Shaping a nanobody against 1-pyrroline-5-carboxylate dehydrogenase

The target, 1-pyrroline-5-carboxylate dehydrogenase from Gammaproteobacteria (possibly a single domain of it): MIKQIFSVDLYIRIYANKYIIRDITNPAAPEQTFESPDAFTTERLLVGRFSVGESVLKNAIKVFCSKKWLTPSPRVLIQPMDMTEGGLSEVEDRLFRELALGAGARKVVIWVGKELSVIEAQEKLDTKG

The starting binder, a 117-residue nanobody: EVQLVESGGGLVQPGGSLRLSCAASGGTISTFDVGWFRQAPGKEREFVAAIFWSGNTRAYADSVKGRFTISADNSKNTAYLQMNSLKPEDTAVYYCAKIDIYRLSDWGQGTLVTVSS

Predicted starting complex, target first:
Amino acid sequence: MIKQIFSVDLYIRIYANKYIIRDITNPAAPEQTFESPDAFTTERLLVGRFSVGESVLKNAIKVFCSKKWLTPSPRVLIQPMDMTEGGLSEVEDRLFRELALGAGARKVVIWVGKELSVIEAQEKLDTKG
Amino acid sequence: EVQLVESGGGLVQPGGSLRLSCAASGGTISTFDVGWFRQAPGKEREFVAAIFWSGNTRAYADSVKGRFTISADNSKNTAYLQMNSLKPEDTAVYYCAKIDIYRLSDWGQGTLVTVSS
């Protein structure tokens, strides 16, 4: 039986002007912080300057995908950690999905709520987002 | 095809410094993203630092922030990793590589850094 190609699963928490990313495919690895040199957070939107936020996230994702010879695009779980009171509007949900896809993800799951354990994040990625 | 060759490793005492070099050939260093990675015995290869020319951005593993600095000299077609305040935990073989979202170039032989009394 031919083994499936290995993949990369990322749990991405979005804070004001930074991402904290955990490779949940390799849970022993430490999380990494990627700060944006230019602000992408605006007064009304966590990722209000989309091109800035996308550029930083794209670079961050490259770091995790660079470890393997032939890796398909990652699956990503996005969790906005601010500006989520009352849940995400349709526009915000679309924005986060487009952000992750533009940064190189092949599958995007959005989560709003408590910070997740590795197991919980893996479960979210395995379900229809 | 771009080739990247690491050099500058050695034995250094805790608290010491080293500068690693990543010399590029077959391409121009400023046309692709470059990263340093390391592998300690019995561990998986881990990210250390990167230069991203898009957005003029540098990134560091949290464990090395404030101690390591990545840079490049385009006239020498070379990227550098300045490592200060070295700790025994920094002992590893260090590799530089082109960063790509789907795959890396083949890994080179690396350069060994040993931090020991």
């Amino acid at each position: 039986m031919i083994k499936q190609i290995f993949s990369v699963d990322l749990y991405i928490r979005i804070y004001a002007n930074k991402y904290i990313i955990r490779d949940i495919t390799n849970p022993a690895a430490p999380e990494q912080t990627f700060e944006s040199p230019d602000a992408f957070t605006t007064e009304r939107l966590l990722v209000g300057r989309f091109s800035v936020g996308e550029s930083v996230l794209k670079n961050a994702i490259k770091v995790f995908c660079s470890k393997k010879w032939l890796t398909p695009s990652p699956r990503v779980l996005i969790q906005p950690m601010d500006m989520t009171e009352g849940g995400l509007s349709e526009v915000e949900d679309r924005l986060f999905r487009e952000l992750a896809l533009g940064a190189g993800a092949r599958k995007v799951v959005i989560w709003v709520g408590k910070e997740l354990s590795v197991i919980e994040a893996q479960e979210k990625l395995d379900t229809k987002g | 095809e771009v080739q990247l060759v690491e050099s500058g490793g050695g034995l250094v005492q805790p608290g010491g410094s080293l500068r690693l070099s990543c010399a590029a050939s077959g391409g121009t260093i400023s046309t692709f993203d470059v990263g340093w990675f390391r592998q300690a015995p019995g561990k998986e290869r881990e990210f250390v630092a990167a230069i991203f020319w898009s957005g003029n951005t540098r990134a560091y593993a949290d464990s090395v922030k404030g101690r390591f600095t990545i840079s490049a000299d385009n006239s020498k077609n070379t990227a550098y990793l300045q490592m200060n305040s070295l700790k025994p935990e920094d002992t590893a073989v260090y590799y530089c590589a082109k960063i790509d979202i789907y795959r890396l170039s083949d890994w080179g032989q690396g350069t060994l850094v040993t931090v020991s009394s």

The site on the target comprises a strand from Q32 to E35, a helical face bearing S55, V56, N59, A60, K62 and V63, and the loop residues N26, P30, E31, P37, D38, C65, S66 and K67. Residues are numbered sequentially along each chain, with no antibody numbering scheme. Every structure and every verdict on binding here comes from computation, and none from measurement. The starting nanobody has no reliably predicted position on the target, and it serves as the initial running best.

The first trial is A59W, in the nanobody's CDR2 loop. Basically, this edit pushes predicted binding sharply upward. The nanobody now takes up a defined pose, with W59 lying against the target's F34, V56, N59 and A60 and donating a hydrogen bond to the backbone of E35. Tryptophan seems suited to this meeting of strand and helix because it offers both a broad nonpolar face and a ring NH, where alanine has only a methyl group. A59W is carried forward.

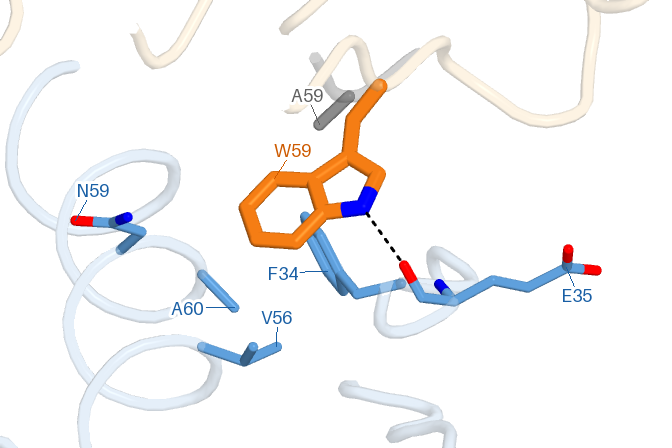
A59W beside the target's F34, E35, V56, N59 and A60, with the old side chain in gray, the new one in orange and target residues in blue. Each close-up shows one of several predicted models, with close polar atoms joined by dashes; the text goes by what most predictions agree on, which may be fewer bonds.

Next comes D33Y/G55Y/D100L, an edit in each CDR. From what the model says, the combination likely diminishes binding greatly. In the running best, D33 grazes the target's K62, G55 grazes its P37, and D100 has a backbone hydrogen bond with its S66. The variant has no dependable pose. Added bulk or the loss of negative charge near a lysine could be responsible, but the edits cannot be judged separately.

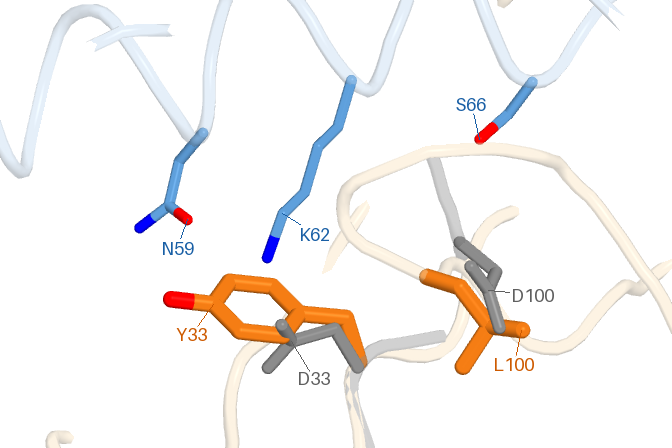
D33Y and D100L laid onto the earlier pose, with the target's N59, K62 and S66.

The CDR2 pair S54D/G55P is expected to improve binding. Where S54 only brushed the target's N59, D54 makes a backbone hydrogen bond with it, and P55 rests against the target's P37, which glycine hardly reached. Proline supplies a compact nonpolar ring and restricts the backbone, so it may help hold the loop in a useful shape. The gain belongs to the pair, and it comes despite a lost hydrogen bond from the nanobody's D62 to the backbone of the target's T33. Both edits join the running best.

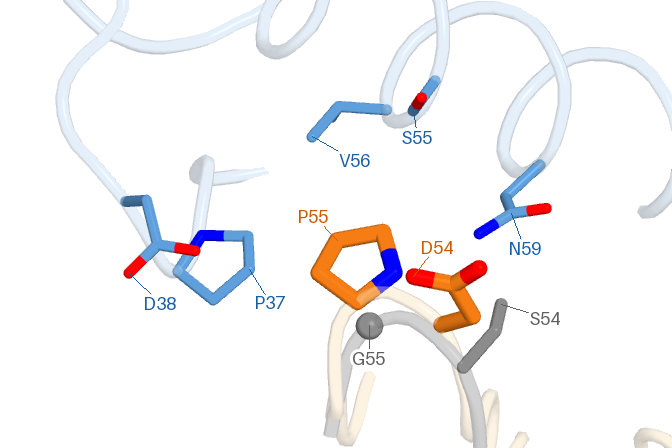
G55P and S54D with the target's P37, D38, S55, V56 and N59.

For the P55V/W59V variant, the predicted binding affinity declines steeply. Proline's contact with the target's P37 and tryptophan's hold between strand and helix give way to a complex that cannot be placed with confidence. Valine is nonpolar, but it lacks the backbone restraint of the former and the reach and NH of the latter. Either loss could matter.

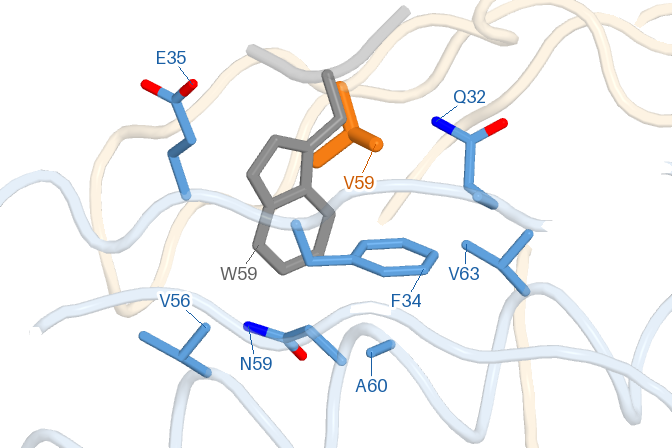
W59V with the target's Q32, F34, E35, V56, N59, A60 and V63.

The following trial is W59R alone. Basically, it drives modelled binding far downward, and no settled pose remains. Arginine is long and can donate hydrogen bonds, but it brings a flexible, charged side chain to the largely nonpolar patch around the target's F34, V56 and A60. Length and a donor are apparently no substitute for the aromatic ring system.

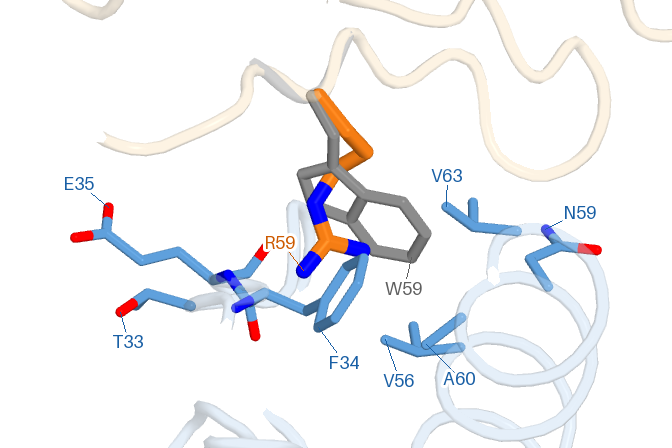
W59R laid onto the earlier pose, with the target's T33, F34, E35, V56, N59, A60 and V63.

From what the model says, W59A, a return to the starting residue, likely weakens binding a great deal. A59 still touches the target's F34, but the contacts with V56, N59 and A60 disappear, along with the hydrogen bond to E35. A new salt bridge between the nanobody's D33 and the target's K62 does not make up the difference. Even with D54 and P55 present, the interface appears to depend on tryptophan.

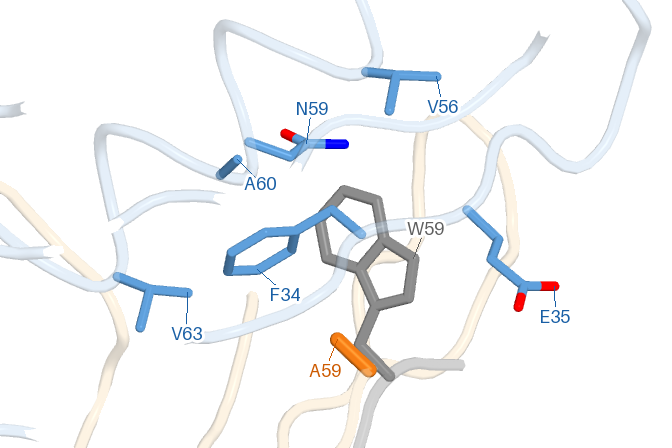
W59A with the target's F34, E35, V56, N59, A60 and V63.

F52Y/R103P, spanning CDR2 and CDR3, is expected to weaken binding considerably. F52 lies against the target's N59 and V63. Tyrosine stays with N59 and adds a hydrogen bond to its backbone, but loses V63. Meanwhile P103 meets the target's K67, whereas R103 had no lasting partner. The lost nonpolar contact or a constrained CDR3 may outweigh these additions, though the trial cannot say which.

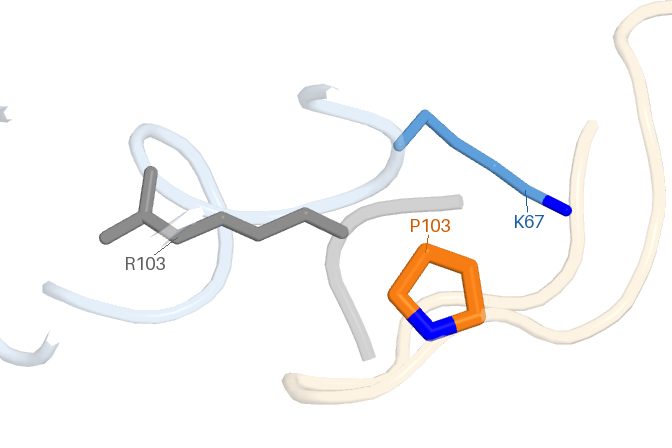
R103P, with the old binder laid onto the new pose, beside the target's K67.

For the F52N variant, the computed affinity falls heavily. The phenyl ring that covered the target's N59 and V63 becomes a short polar amide, and the nanobody no longer docks convincingly. Since this edit stands alone, it is direct evidence that position 52 matters, probably because V63 needs a sizeable nonpolar partner.

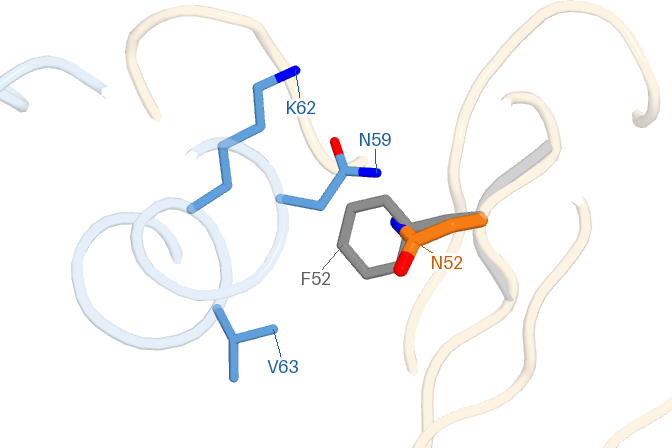
F52N laid onto the earlier pose, with the target's N59, K62 and V63.

Basically, F52L/D100T/Y102L sends predicted binding a long way down. L52 keeps the contact with the target's N59 but not with V63. T100 only skims the target's S66, with which D100 had a backbone hydrogen bond, while L102 leans on S66 where Y102 had no steady contact. Elsewhere the nanobody's D33 pairs with K62, its F37 meets S66 and its A50 meets V63, but its D54 loses the hydrogen bond to N59. Blame cannot be divided, although leucine, like tyrosine, fails to preserve phenylalanine's contact with V63.

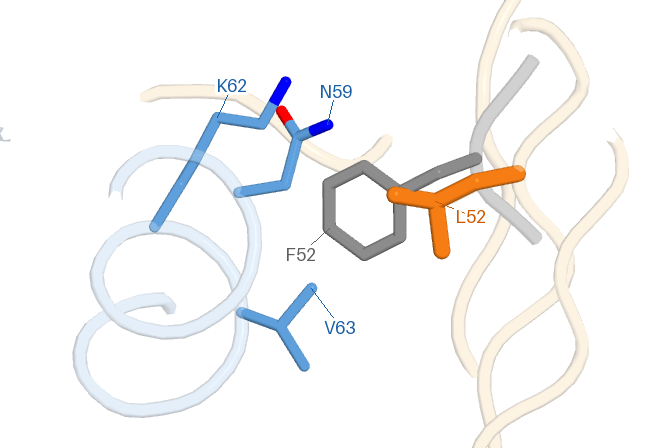
F52L with the target's N59, K62 and V63.

From what the model says, W59A/R103G likely diminishes binding. Alanine again retains only the target's F34, and G103 comes lightly against K62, C65 and K67. The pose shifts, bringing the nanobody's F37 onto the target's V63 and its P55 onto the target's S55, but also placing its D62 near the like charge of E31. The setback is smaller than with W59A alone, which suggests that glycine at 103 offsets part of the damage.

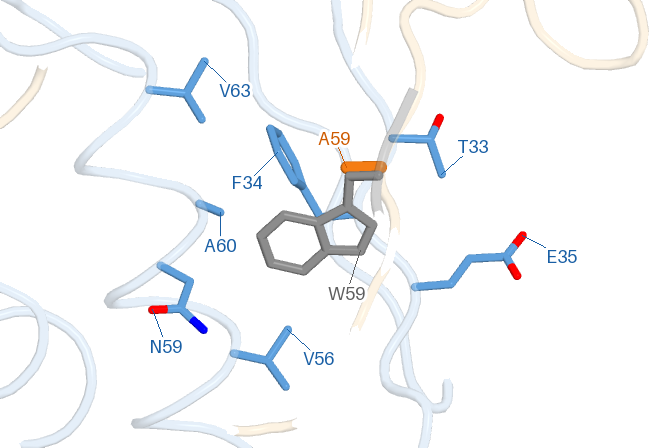
W59A with the target's T33, F34, E35, V56, N59, A60 and V63.

N56S, in CDR2, is expected to leave binding about as it is. Asparagine and serine both make only glancing contact with the target's P37, so exchanging these small polar residues seems to alter little at the rim of the interface. The running best keeps N56.

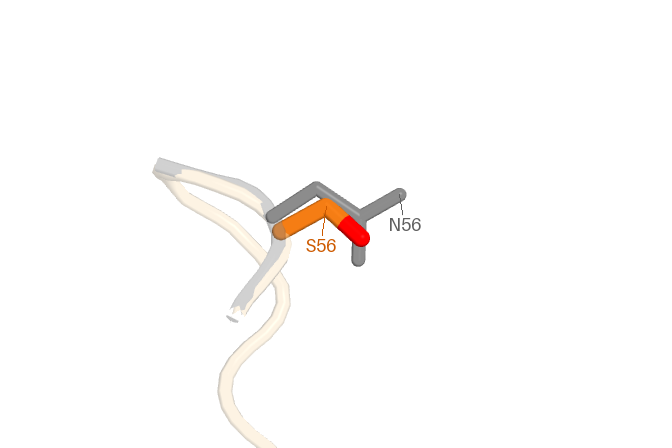
N56S, with no target residue close enough to be drawn.

For the T57F variant, also in CDR2, the modelled affinity declines. Phenylalanine sits against the target's P37 as threonine did, but its neighbours suffer: the nanobody's F52 loses V63, D54 loses its hydrogen bond to N59, and P55 loses P37. New contacts from the nanobody's F37 to S66 and from its D62 to the backbone of T33 do not compensate. The larger ring probably disturbs the seating of the whole loop.

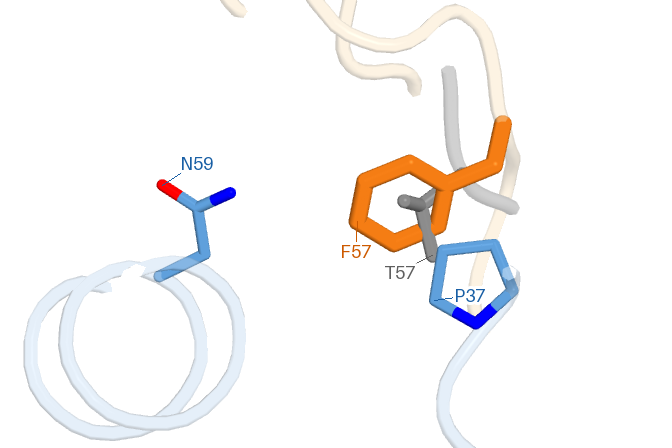
T57F with the target's P37 and N59.

Basically, the CDR1 edit D33Q pushes predicted binding downward. D33 has only a faint contact with the target's K62, and Q33 has no persistent contact at all. So light a touch hardly explains the result, but opposite charges attract over a distance, and neutral glutamine may forfeit that pull.

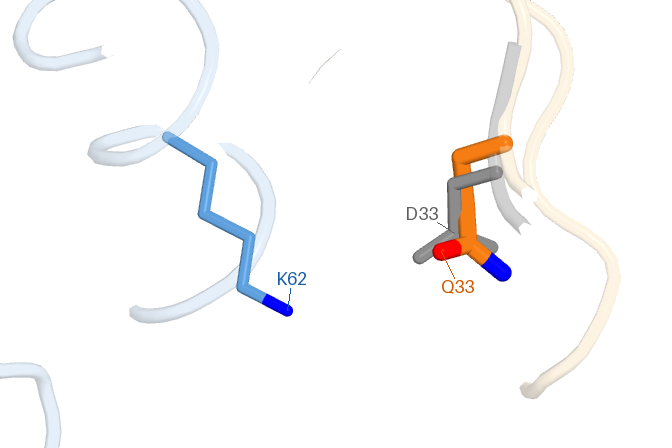
D33Q with the target's K62.

From what the model says, R103N likely has little effect on binding. Neither arginine nor asparagine engages the target steadily from this CDR3 position, so the positive charge appears dispensable. The running best is unchanged.

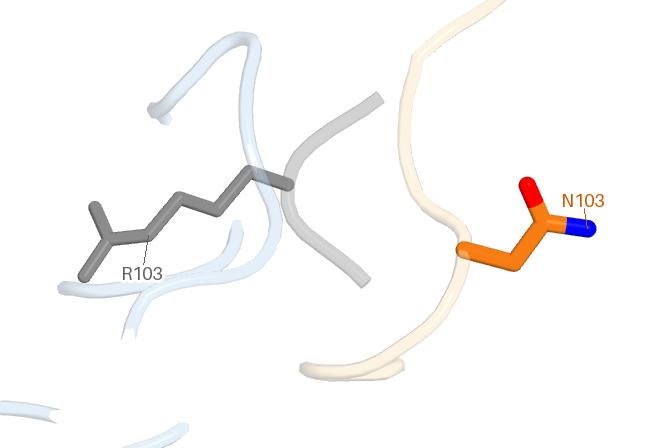
R103N, with the old binder laid onto the new pose and no target residue close enough to be drawn.

The CDR3 set I101D/Y102Q/R103G is expected to improve binding. I101 lay against the target's K62, and D101 now forms a salt bridge with it. Q102 reaches the target's K67 and G103 brushes K62 and C65, from positions that had no stable contacts. The pose shifts, and the nanobody's framework gains contacts: F37 with the target's V63, E44 with its N26, and D62 with the backbone of its T33. A more negative, more flexible loop plausibly suits this lysine-bearing edge of the site, though no single edit can take the credit. All three are kept.

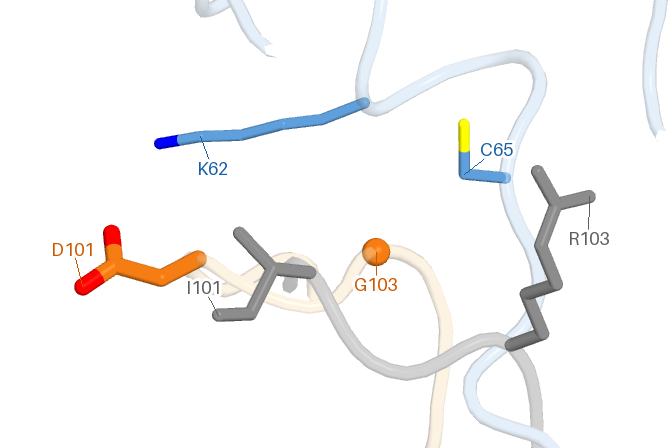
R103G and I101D, with the old binder laid onto the new pose, beside the target's K62 and C65.

The best design overall carries S54D/G55P/A59W/I101D/Y102Q/R103G. It is predicted to bind far better than the start, and its interface is modelled with confidence.

Its sequence: EVQLVESGGGLVQPGGSLRLSCAASGGTISTFDVGWFRQAPGKEREFVAAIFWDPNTRWYADSVKGRFTISADNSKNTAYLQMNSLKPEDTAVYYCAKIDDQGLSDWGQGTLVTVSS

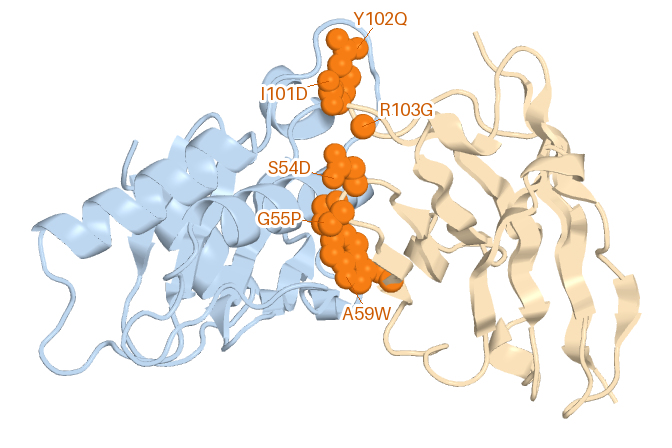
The final complex, with the target in pale blue, the binder in pale orange and side chains that differ from the start as orange spheres.

The predictions favor a binder anchored by aromatic residues in CDR2. Position 59 calls for tryptophan, covering the target's F34, V56, N59 and A60 and hydrogen bonding to the backbone of E35. Position 52 calls for phenylalanine against the target's N59 and V63, with the framework's F37 and F47 also surrounding V63. Between these anchors, the favored loop has D54 and P55 together and a compact threonine at 57 beside the target's P37, while position 56 accepts asparagine or serine.

Toward the target's K62 and K67, the predictions favor aspartate at binder position 33 and the D101, Q102 and G103 combination in CDR3. In that arrangement the binder's I99 lies against K62, its S105 lies against K67, and its L104 touches V63 while pairing backbone to backbone with C65 and K67. On the strand side, the binder's D62 hydrogen bonds with the target's Q32 and T33. The changes to avoid, by these predictions, are a small or charged residue at binder position 59, giving up phenylalanine at 52, a bulky ring at 57 and removing the charge at 33. An added hydrogen bond or salt bridge elsewhere does not rescue any variant here that loses the contacts of an aromatic anchor.